Stepwise changes to a nanobody designed against YhcF

The target was the DNA-binding transcriptional regulator YhcF (GntR family) from Eubacteriales.

Target sequence: MDFDNTVPIYLQVIRQIKSDLIQGNLQLGEKMLSTRELAIMYQINPNTASRIYKELELEGICFTKRGLGTYVTEDQNVLITIKEEMADTAITQFVESMKSIGFTKEDVVRLVEQHY

Starting nanobody, numbered sequentially rather than by an antibody scheme: QVQLQESGGGLVQAGGSLRLSCAASGNLSGFKVFGWYRQAPGKERELVAGINRRGGAIYADSVKGRFTISRDNAKNTVYLQMNSLKPEDTAVYYCAVLKSPLTLYSGYYAYWGQGTQVTVSS

The predicted pose of the binder on its target:
């Protein structure tokens, strides 16, 4: 995986994992790579891999089964939360860009309706 | 629209070696990982090894130290060198491509080859 030097590595991997969940490339309840395997496959150090999984567990996206490894949650509400987060980020960036060009709220709404 | 073709299977005596090849063609855009899997009669398909685009590799515990996955990016070809073969390695071996390393254990949404038989006699 090629990383953007302007963004912390652990955030980029977390975003990729969330994208994979939303796109269906990673399923609810699925066994995940170990932290060691994650580090190998993403070419990151083990401490970064451990941080990624700790952050995902804090968000309720994955959990560790003692002696069995790390698994994606079975909670479908997590998918809803991730989708809302991704949509909010995308909309915020879009609105900021439109404001910087000088478009009003009314103009932006009209443009969105025309392009959907 | 991705096509995978395995080769190199066959019959070998225990302790012997085989090298499997998997030639990939078609639109590989968005696929980040190759995997070798195997399925013995009456058993579920299991991951044997996975490799990313830069050569980082992972292995099932049952094959560590005996099998080596490698790739030739210029040929879009992945190899599995199998040494010190045991009768329990007998299976159909499948090559797969995946969009994410995260699904290596499940193989969900992989494109699969047709498989090649490996038989290890005692």
């Amino acid at each position: 995986m090629d990383f953007d030097n302007t963004v912390p590595i652990y955030l980029q991997v977390i975003r990729q994992i969330k994208s994979d969940l939303i796109q269906g490339n990673l399923q609810l309840g699925e066994k995940m790579l170990s932290t060691r395997e994650l580090a190998i496959m993403y070419q990151i150090n083990p401490n970064t891999a451990s941080r990624i999984y700790k952050e995902l567990e804090l968000e309720g996206i994955c959990f560790t089964k003692r002696g069995l490894g790390t698994y994606v949650t079975e909670d479908q509400n997590v998918l809803i939360t991730i989708k809302e987060e991704m949509a909010d980020t995308a909309i915020t960036q879009f609105v900021e860009s439109m404001k910087s060009i000088g478009f009003t709220k009314e103009d932006v709404v009209r443009l969105v309706e025309q392009h959907y | 629209q991705v096509q995978l073709q395995e080769s190199g299977g066959g019959l070998v005596q225990a302790g012997g070696s085989l090298r499997l090849s998997c030639a990939a063609s078609g639109n590989l855009s968005g696929f980040k990982v190759f995997g070798w899997y195997r399925q013995a009669p009456g058993k579920e398909r299991e991951l044997v090894a996975g490799i990313n685009r830069r050569g980082g590799a992972i292995y099932a515990d049952s094959v560590k130290g005996r099998f080596t996955i490698s790739r030739d990016n210029a040929k879009n070809t992945v190899y599995l060198q199998m040494n010190s073969l045991k009768p329990e390695d007998t299976a159909v071996y499948y090559c797969a491509v995946l969009k994410s390393p995260l699904t290596l254990y499940s193989g969900y949404y992989a494109y699969w080859g047709q498989g090649t038989q490996v038989t290890v006699s005692s």

All structures and binding effects described here were computed, and none is an experimental finding.

The first step was Thr103Ser, in CDR3 of the binder, where the threonine had rested against target Asn25. Under this change, predicted affinity moved sharply upward. Ser103 formed hydrogen bonds to the target's Asn25 backbone and to Glu30. Nearby, binder Lys99 reached target Asn25, and binder Leu102 reached target Met32 and Leu33. Removing the methyl group probably let the hydroxyl find its partners and the loop settle closer. This variant became the working design.

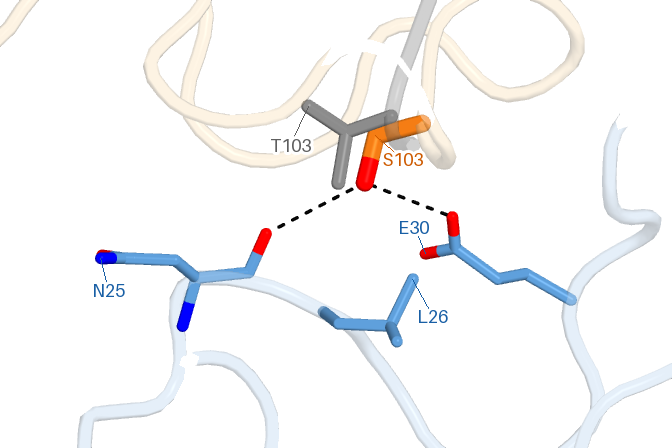
Thr103Ser is shown with the old side chain in gray, the new one in orange, and target Asn25, Leu26 and Glu30 in blue. In every panel, a dashed line is a polar contact in that particular model; the text counts only contacts that most of the models share.

Ile58Tyr replaced a CDR2 residue that lay against Glu37, Ile40 and Met41 on a target helix. The mutation was predicted to compromise affinity severely and was discarded. The complex could not be modelled reliably, so no new contacts could be assigned. The larger ring may not have fitted where isoleucine met the helix.

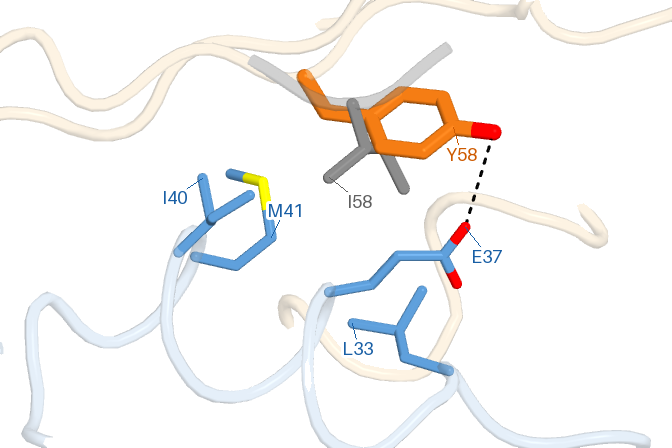
Ile58Tyr is shown with target Leu33, Glu37, Ile40 and Met41.

Tyr105Ile+Ser106Thr altered neighboring CDR3 residues. Tyr105 had touched target Lys31, Leu33 and Glu37, hydrogen bonding to the last, while Ser106 had bonded to target Glu30. With both changes applied, binding was expected to persist about unchanged, and the pair was not kept. Ile105 still met Lys31 and Leu33 but lost Glu37, and Thr106 preserved the Glu30 bond. The bond to Glu37 thus appeared dispensable, although added packing elsewhere may have offset its loss.

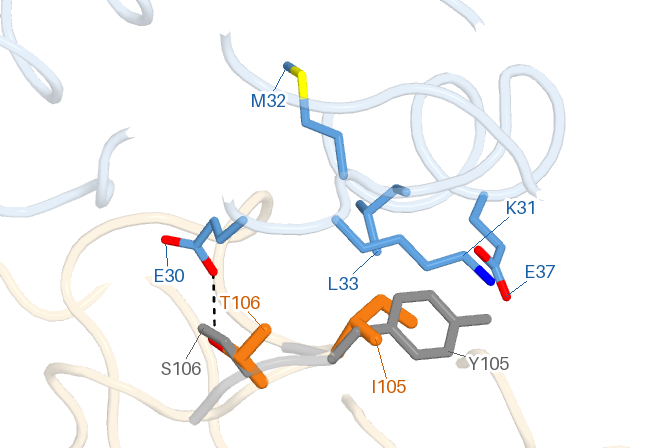
Tyr105Ile+Ser106Thr is shown with target Glu30, Lys31, Leu33 and Glu37.

Ser100Gly+Tyr105His changed the same tyrosine along with a CDR3 serine that hydrogen bonded to target Asp20. Relative to the working design, the variant reduced predicted binding and was dropped. His105 retained the Glu37 bond and the packing against Lys31 and Leu33, but Gly100 made no lasting contact. Binder Leu102 and Leu104 lost target Met32 and Met41, respectively. A missing Asp20 bond and a more flexible loop could explain the decline, though neither change was tested alone.

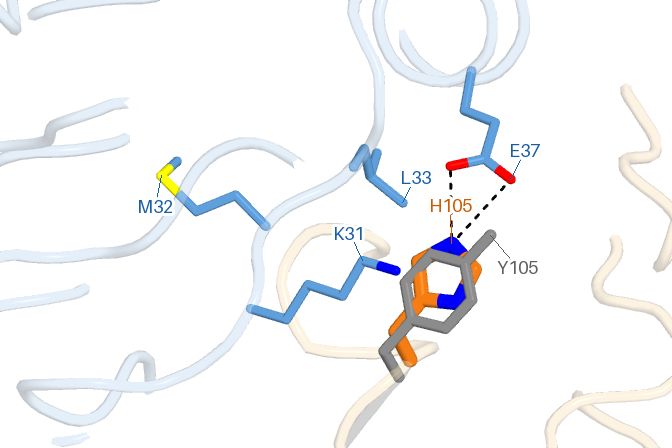
Tyr105His is shown with target Lys31, Met32, Leu33 and Glu37.

Tyr108Asn removed a CDR3 ring that leaned on target Gln27. Under this change, computed affinity hardly moved, and the tyrosine was retained. Asn108 stayed against Gln27 and hydrogen bonded to both it and target Glu30. Such bonds compete with water, which may be why they brought no net benefit.

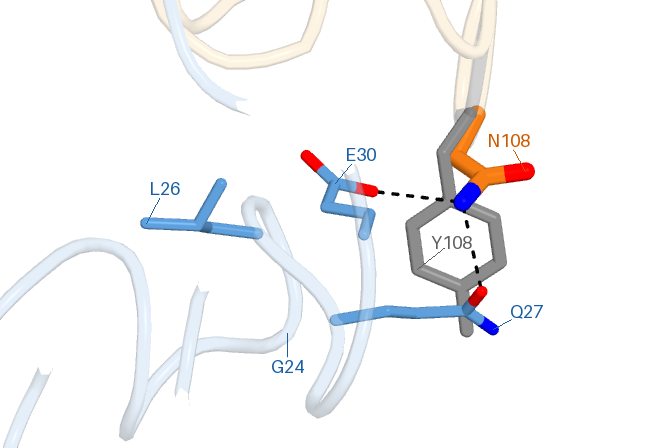
Tyr108Asn is shown with target Gly24, Leu26, Gln27 and Glu30.

Leu102Lys replaced a CDR3 leucine seated among target Ile17, Leu26, Met32, Leu33 and Tyr42. The mutation greatly compromised modelled affinity and was rejected. Lys102 gave up those contacts for a salt bridge with target Asp20, while binder Ser100 lost its own bond to Asp20. The salt bridge from binder Arg54 to target Asp2 also disappeared. The largely nonpolar pocket probably could not accommodate a charge.

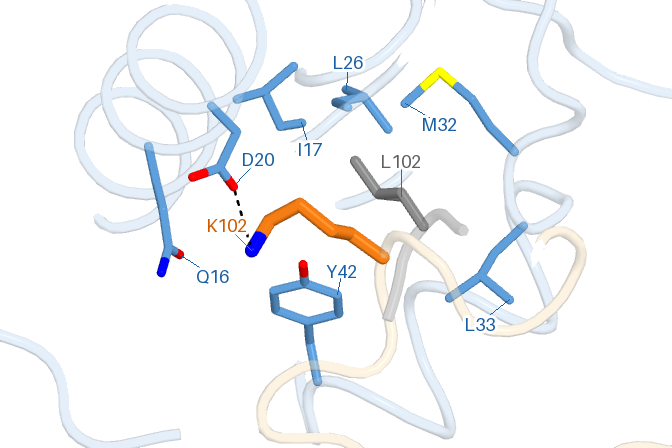
Leu102Lys is shown with target Ile17, Asp20, Leu26, Met32, Leu33 and Tyr42.

Ile51Tyr+Ala57His involved CDR2 residues at the edge of the interface: Ile51 only grazed target Met41, and Ala57 grazed Ile40 and Met41. When the pair was applied, binding was predicted to weaken greatly, and it was set aside. No dependable binding arrangement emerged. The added bulk may have distorted CDR2, but the effect could not be assigned to either change.

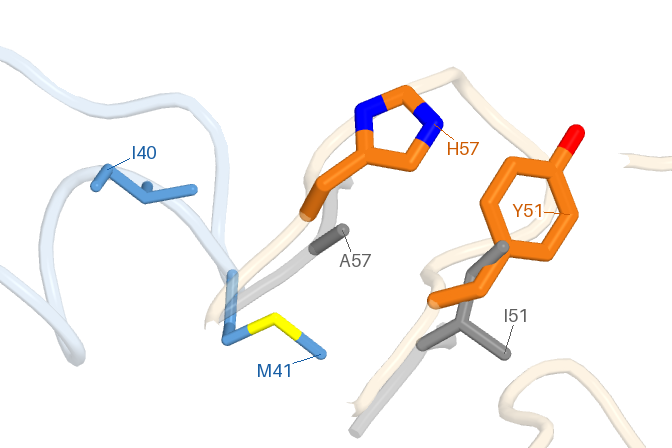
Ile51Tyr+Ala57His is shown with target Ile40 and Met41.

Leu102Arg returned to the leucine in the target's nonpolar pocket. The variant reduced predicted binding by a wide margin, so leucine stayed. Arg102 formed a salt bridge with target Asp20, hydrogen bonded to Gln16 and still touched Tyr42, but left the rest of the pocket. Binder Ser100 and Arg54 again lost their links to target Asp20 and Asp2. As with lysine, the long cation appeared to turn toward Asp20 at the expense of existing interactions.

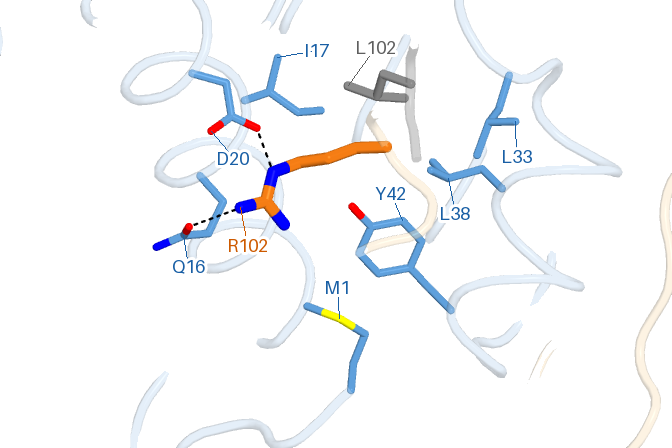
Leu102Arg is shown with target Gln16, Ile17, Asp20, Leu33 and Tyr42.

In Tyr59Trp+Tyr109Ile, the CDR2 tyrosine at 59 had no persistent target contact, while Tyr109 in CDR3 lay against target Gly24 and Asn25 and bonded to the Gly24 backbone. Under these changes, predicted affinity stayed about level, and neither was adopted. Trp59 remained unengaged, and Ile109 lost the hydrogen bond but touched Gly24, Asn25 and Gln27. This target loop seemed to accept aliphatic packing in place of a ring.

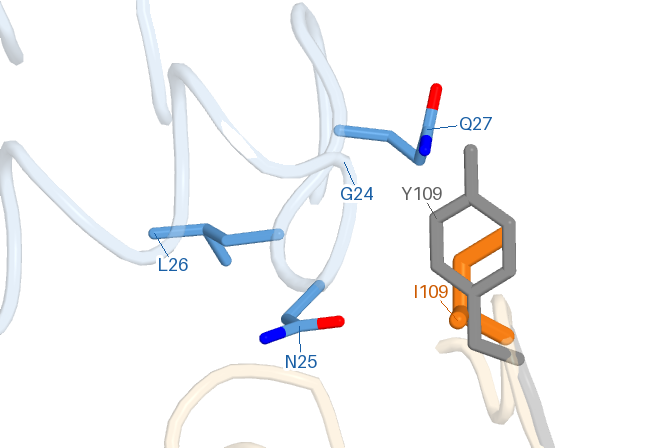
Tyr109Ile is shown with target Gly24, Asn25, Leu26 and Gln27.

Asn52Trp+Ser106Arg replaced small polar residues: Asn52 in CDR2 hydrogen bonded to the backbone of target Met41, and Ser106 to target Glu30. The double mutation was predicted to compromise affinity heavily and was not carried forward. The binder could not be placed on the target with confidence. Either large side chain might have crowded a site suited to a short hydrogen bond donor.

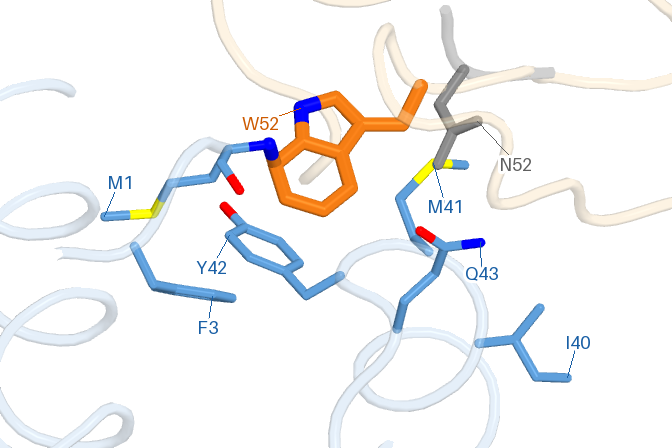
Asn52Trp is shown with target Ile40, Met41, Tyr42 and Gln43.

Gly56Ala+Ser100Thr added a methyl group at each site. Gly56 in CDR2 had only brushed target Ile40 and Met41, and Ser100 had bonded to target Asp20. With the pair applied, binding was expected to strengthen, and the variant became the working design. Ala56 rested against target Ile40 and Gln43, while Thr100 kept the Asp20 bond and also met Asn25. Binder Tyr109 gained a hydrogen bond to target Gln27, although binder Leu104 lost target Met41. The methyl groups plausibly filled small gaps, but their separate contributions were not established.

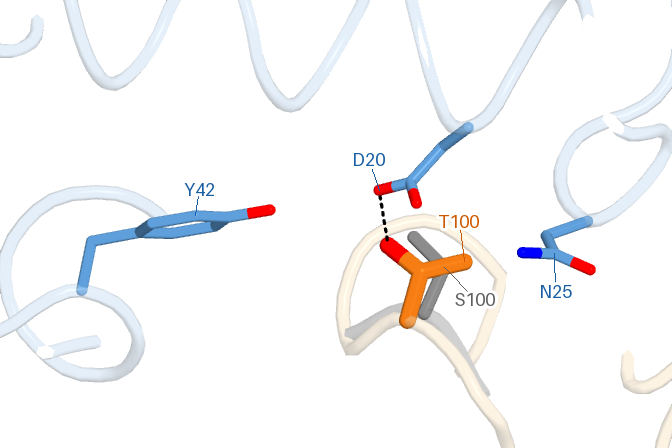
Ser100Thr is shown with target Asp20, Asn25 and Tyr42.

Leu102Phe+Tyr108Gln changed the pocket leucine and a tyrosine that now touched target Gln27 and Glu30. Relative to the new working design, the variant reduced computed binding greatly and was discarded. Phe102 kept the leucine's partners and added target Leu38 and Tyr53, whereas Gln108 only skimmed Glu30. From this step alone, either crowding in the pocket or lost packing at binder position 108 could have been responsible.

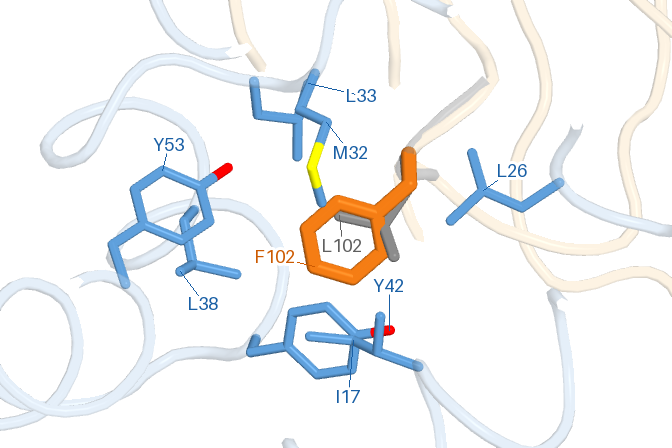
Leu102Phe is shown with target Ile17, Leu26, Met32, Leu33, Leu38, Tyr42 and Tyr53.

Tyr108Gln was then made alone, removing the ring beside target Gln27 and Glu30. Under this change, predicted affinity did not move appreciably, and the working design stood. Gln108 maintained contact with Gln27. Together with the asparagine result, this suggested that the ring contributed little that an amide could not.

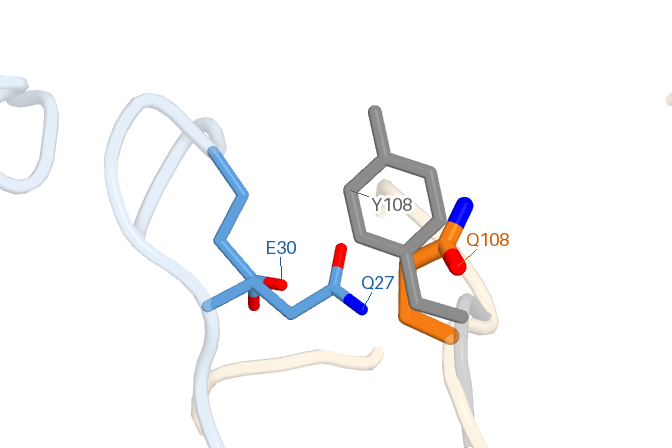
Tyr108Gln is shown with target Gln27 and Glu30.

Leu102Phe was also made alone, at the leucine contacting target Ile17, Leu26, Met32, Leu33 and Tyr42. The mutation severely compromised predicted affinity and was rejected; it was therefore enough to account for the earlier pair's decline. Phe102 again kept those partners and reached Leu38 and Tyr53, so the contacts did not explain the loss. The rigid ring may have been too large to fit without strain.

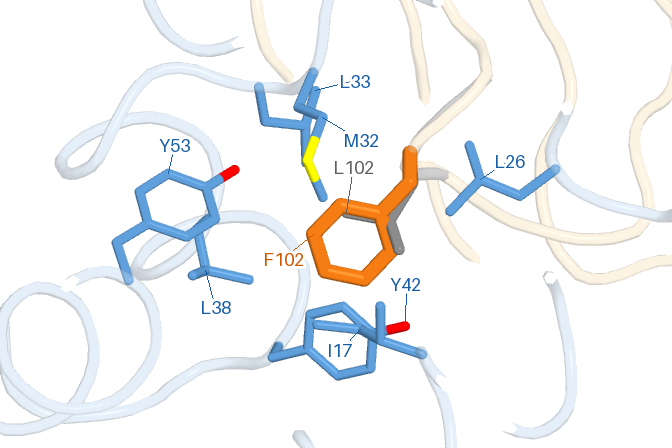
Leu102Phe is shown among target Ile17, Leu26, Met32, Leu33, Leu38, Tyr42 and Tyr53.

Leu102Asn+Tyr109Phe changed the same leucine together with Tyr109, which lay along target Gly24, Asn25 and Gln27 and hydrogen bonded to Gln27. When both were applied, binding was predicted to persist at about the same strength, and the pair was not kept. Asn102 touched target Leu26 and Met32 and hydrogen bonded to Tyr42, while Phe109 lost Gln27. Binder Asn52 gained a bond to target Gln43. Asparagine is neutral and close to leucine in size, suggesting that size and lack of charge mattered more in the pocket than strict hydrophobicity, although it was not tested alone.

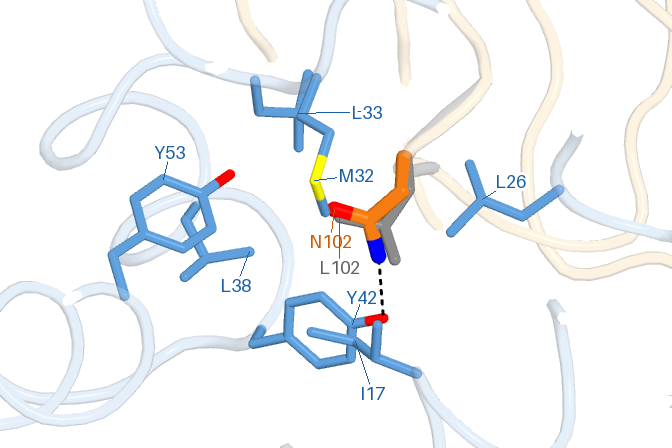
Leu102Asn is shown with target Ile17, Leu26, Met32, Leu33 and Tyr42.

In Thr100Ser+Pro101Met, the threonine had bonded to target Asp20 and touched Asn25, and the adjacent CDR3 proline had rested on target Met41 and Tyr42. The variant did essentially nothing to modelled binding and was not adopted. Both new residues kept their predecessors' partners, though some contacts elsewhere lapsed, including that of binder Val33 with target Met41. A hydroxyl at 100 and a nonpolar side chain at 101 apparently sufficed.

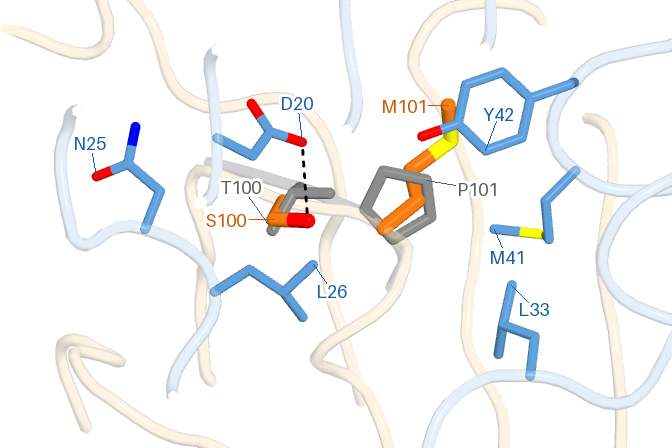
Thr100Ser+Pro101Met is shown with target Asp20, Asn25, Met41 and Tyr42.

Ile51Val shortened the CDR2 residue that grazed target Met41. Under this change, predicted affinity held roughly steady, and isoleucine was retained. Val51 was similarly marginal to the interface, and the bond from binder Tyr109 to target Gln27 disappeared without evident cost. Valine, also nonpolar and beta-branched, probably preserved the local structure.

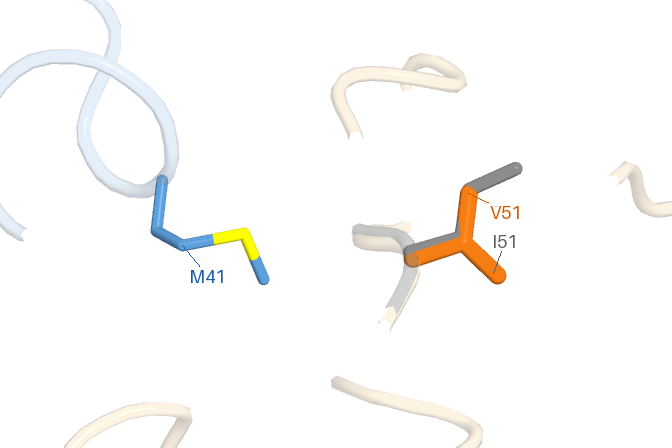
Ile51Val is shown with target Met41.

Ile51Pro replaced the same isoleucine, with its slight contact to target Met41. The mutation was predicted to compromise affinity greatly and was dropped. Pro51 still only grazed Met41, but the binder shifted on the target. Its Asn52 bonded to the backbone of target Ile40 instead of Met41, its Val33 and Ala56 lost Met41 and Ile40, respectively, and its Arg53 formed a backbone hydrogen bond with target Met1. Proline restricts the backbone and lacks an amide hydrogen, so it likely reshaped the base of CDR2.

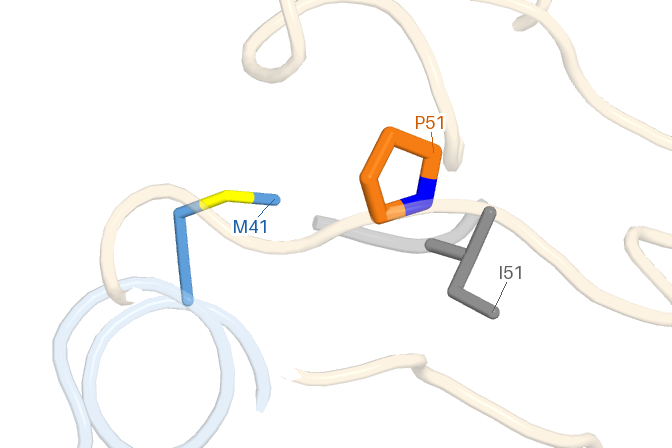
Ile51Pro is shown with target Met41.

The best design overall carried Gly56Ala+Ser100Thr+Thr103Ser. It was predicted to bind far better than the starting nanobody, and its interface was modelled with moderate confidence.

Final sequence: QVQLQESGGGLVQAGGSLRLSCAASGNLSGFKVFGWYRQAPGKERELVAGINRRGAAIYADSVKGRFTISRDNAKNTVYLQMNSLKPEDTAVYYCAVLKTPLSLYSGYYAYWGQGTQVTVSS

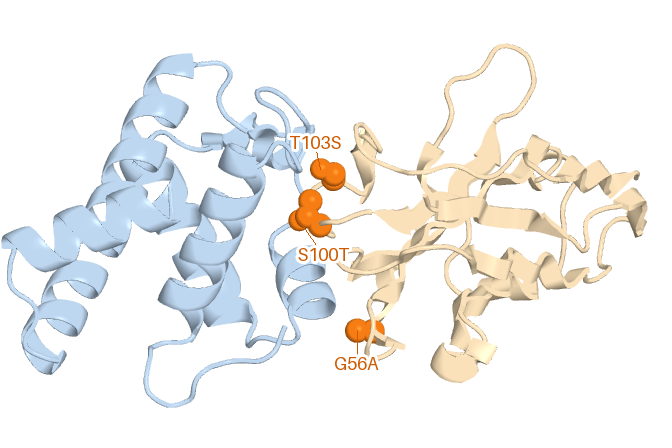
The final complex is shown with the target in pale blue, the binder in pale orange, and the side chains that differ from the start as orange spheres.

Taken together, the predictions favored a binder whose CDR3 placed a medium-sized, uncharged residue at 102 in the target pocket of Ile17, Leu26, Met32, Leu33 and Tyr42. Leucine served, and asparagine was tolerated in a paired change. Around it they favored small hydroxyl side chains: serine rather than threonine at 103 for target Asn25 and Glu30, and either residue at 100 for Asp20 and at 106 for Glu30. In CDR2, the favored arrangement met the target's Glu37 to Met41 helical stretch with a backbone hydrogen bond from Asn52 and compact nonpolar packing from Ala56 and Ile58, supported by isoleucine or valine at 51. Binder positions 59, 101, 105, 108 and 109 each accepted a substitution with no clear predicted gain. The predictions argued against a positive charge or an aromatic ring at 102, tyrosine at 58 and proline at 51. On the weaker evidence of paired changes, they also discouraged glycine at 100 and bulky residues at 51, 52, 57 and 106.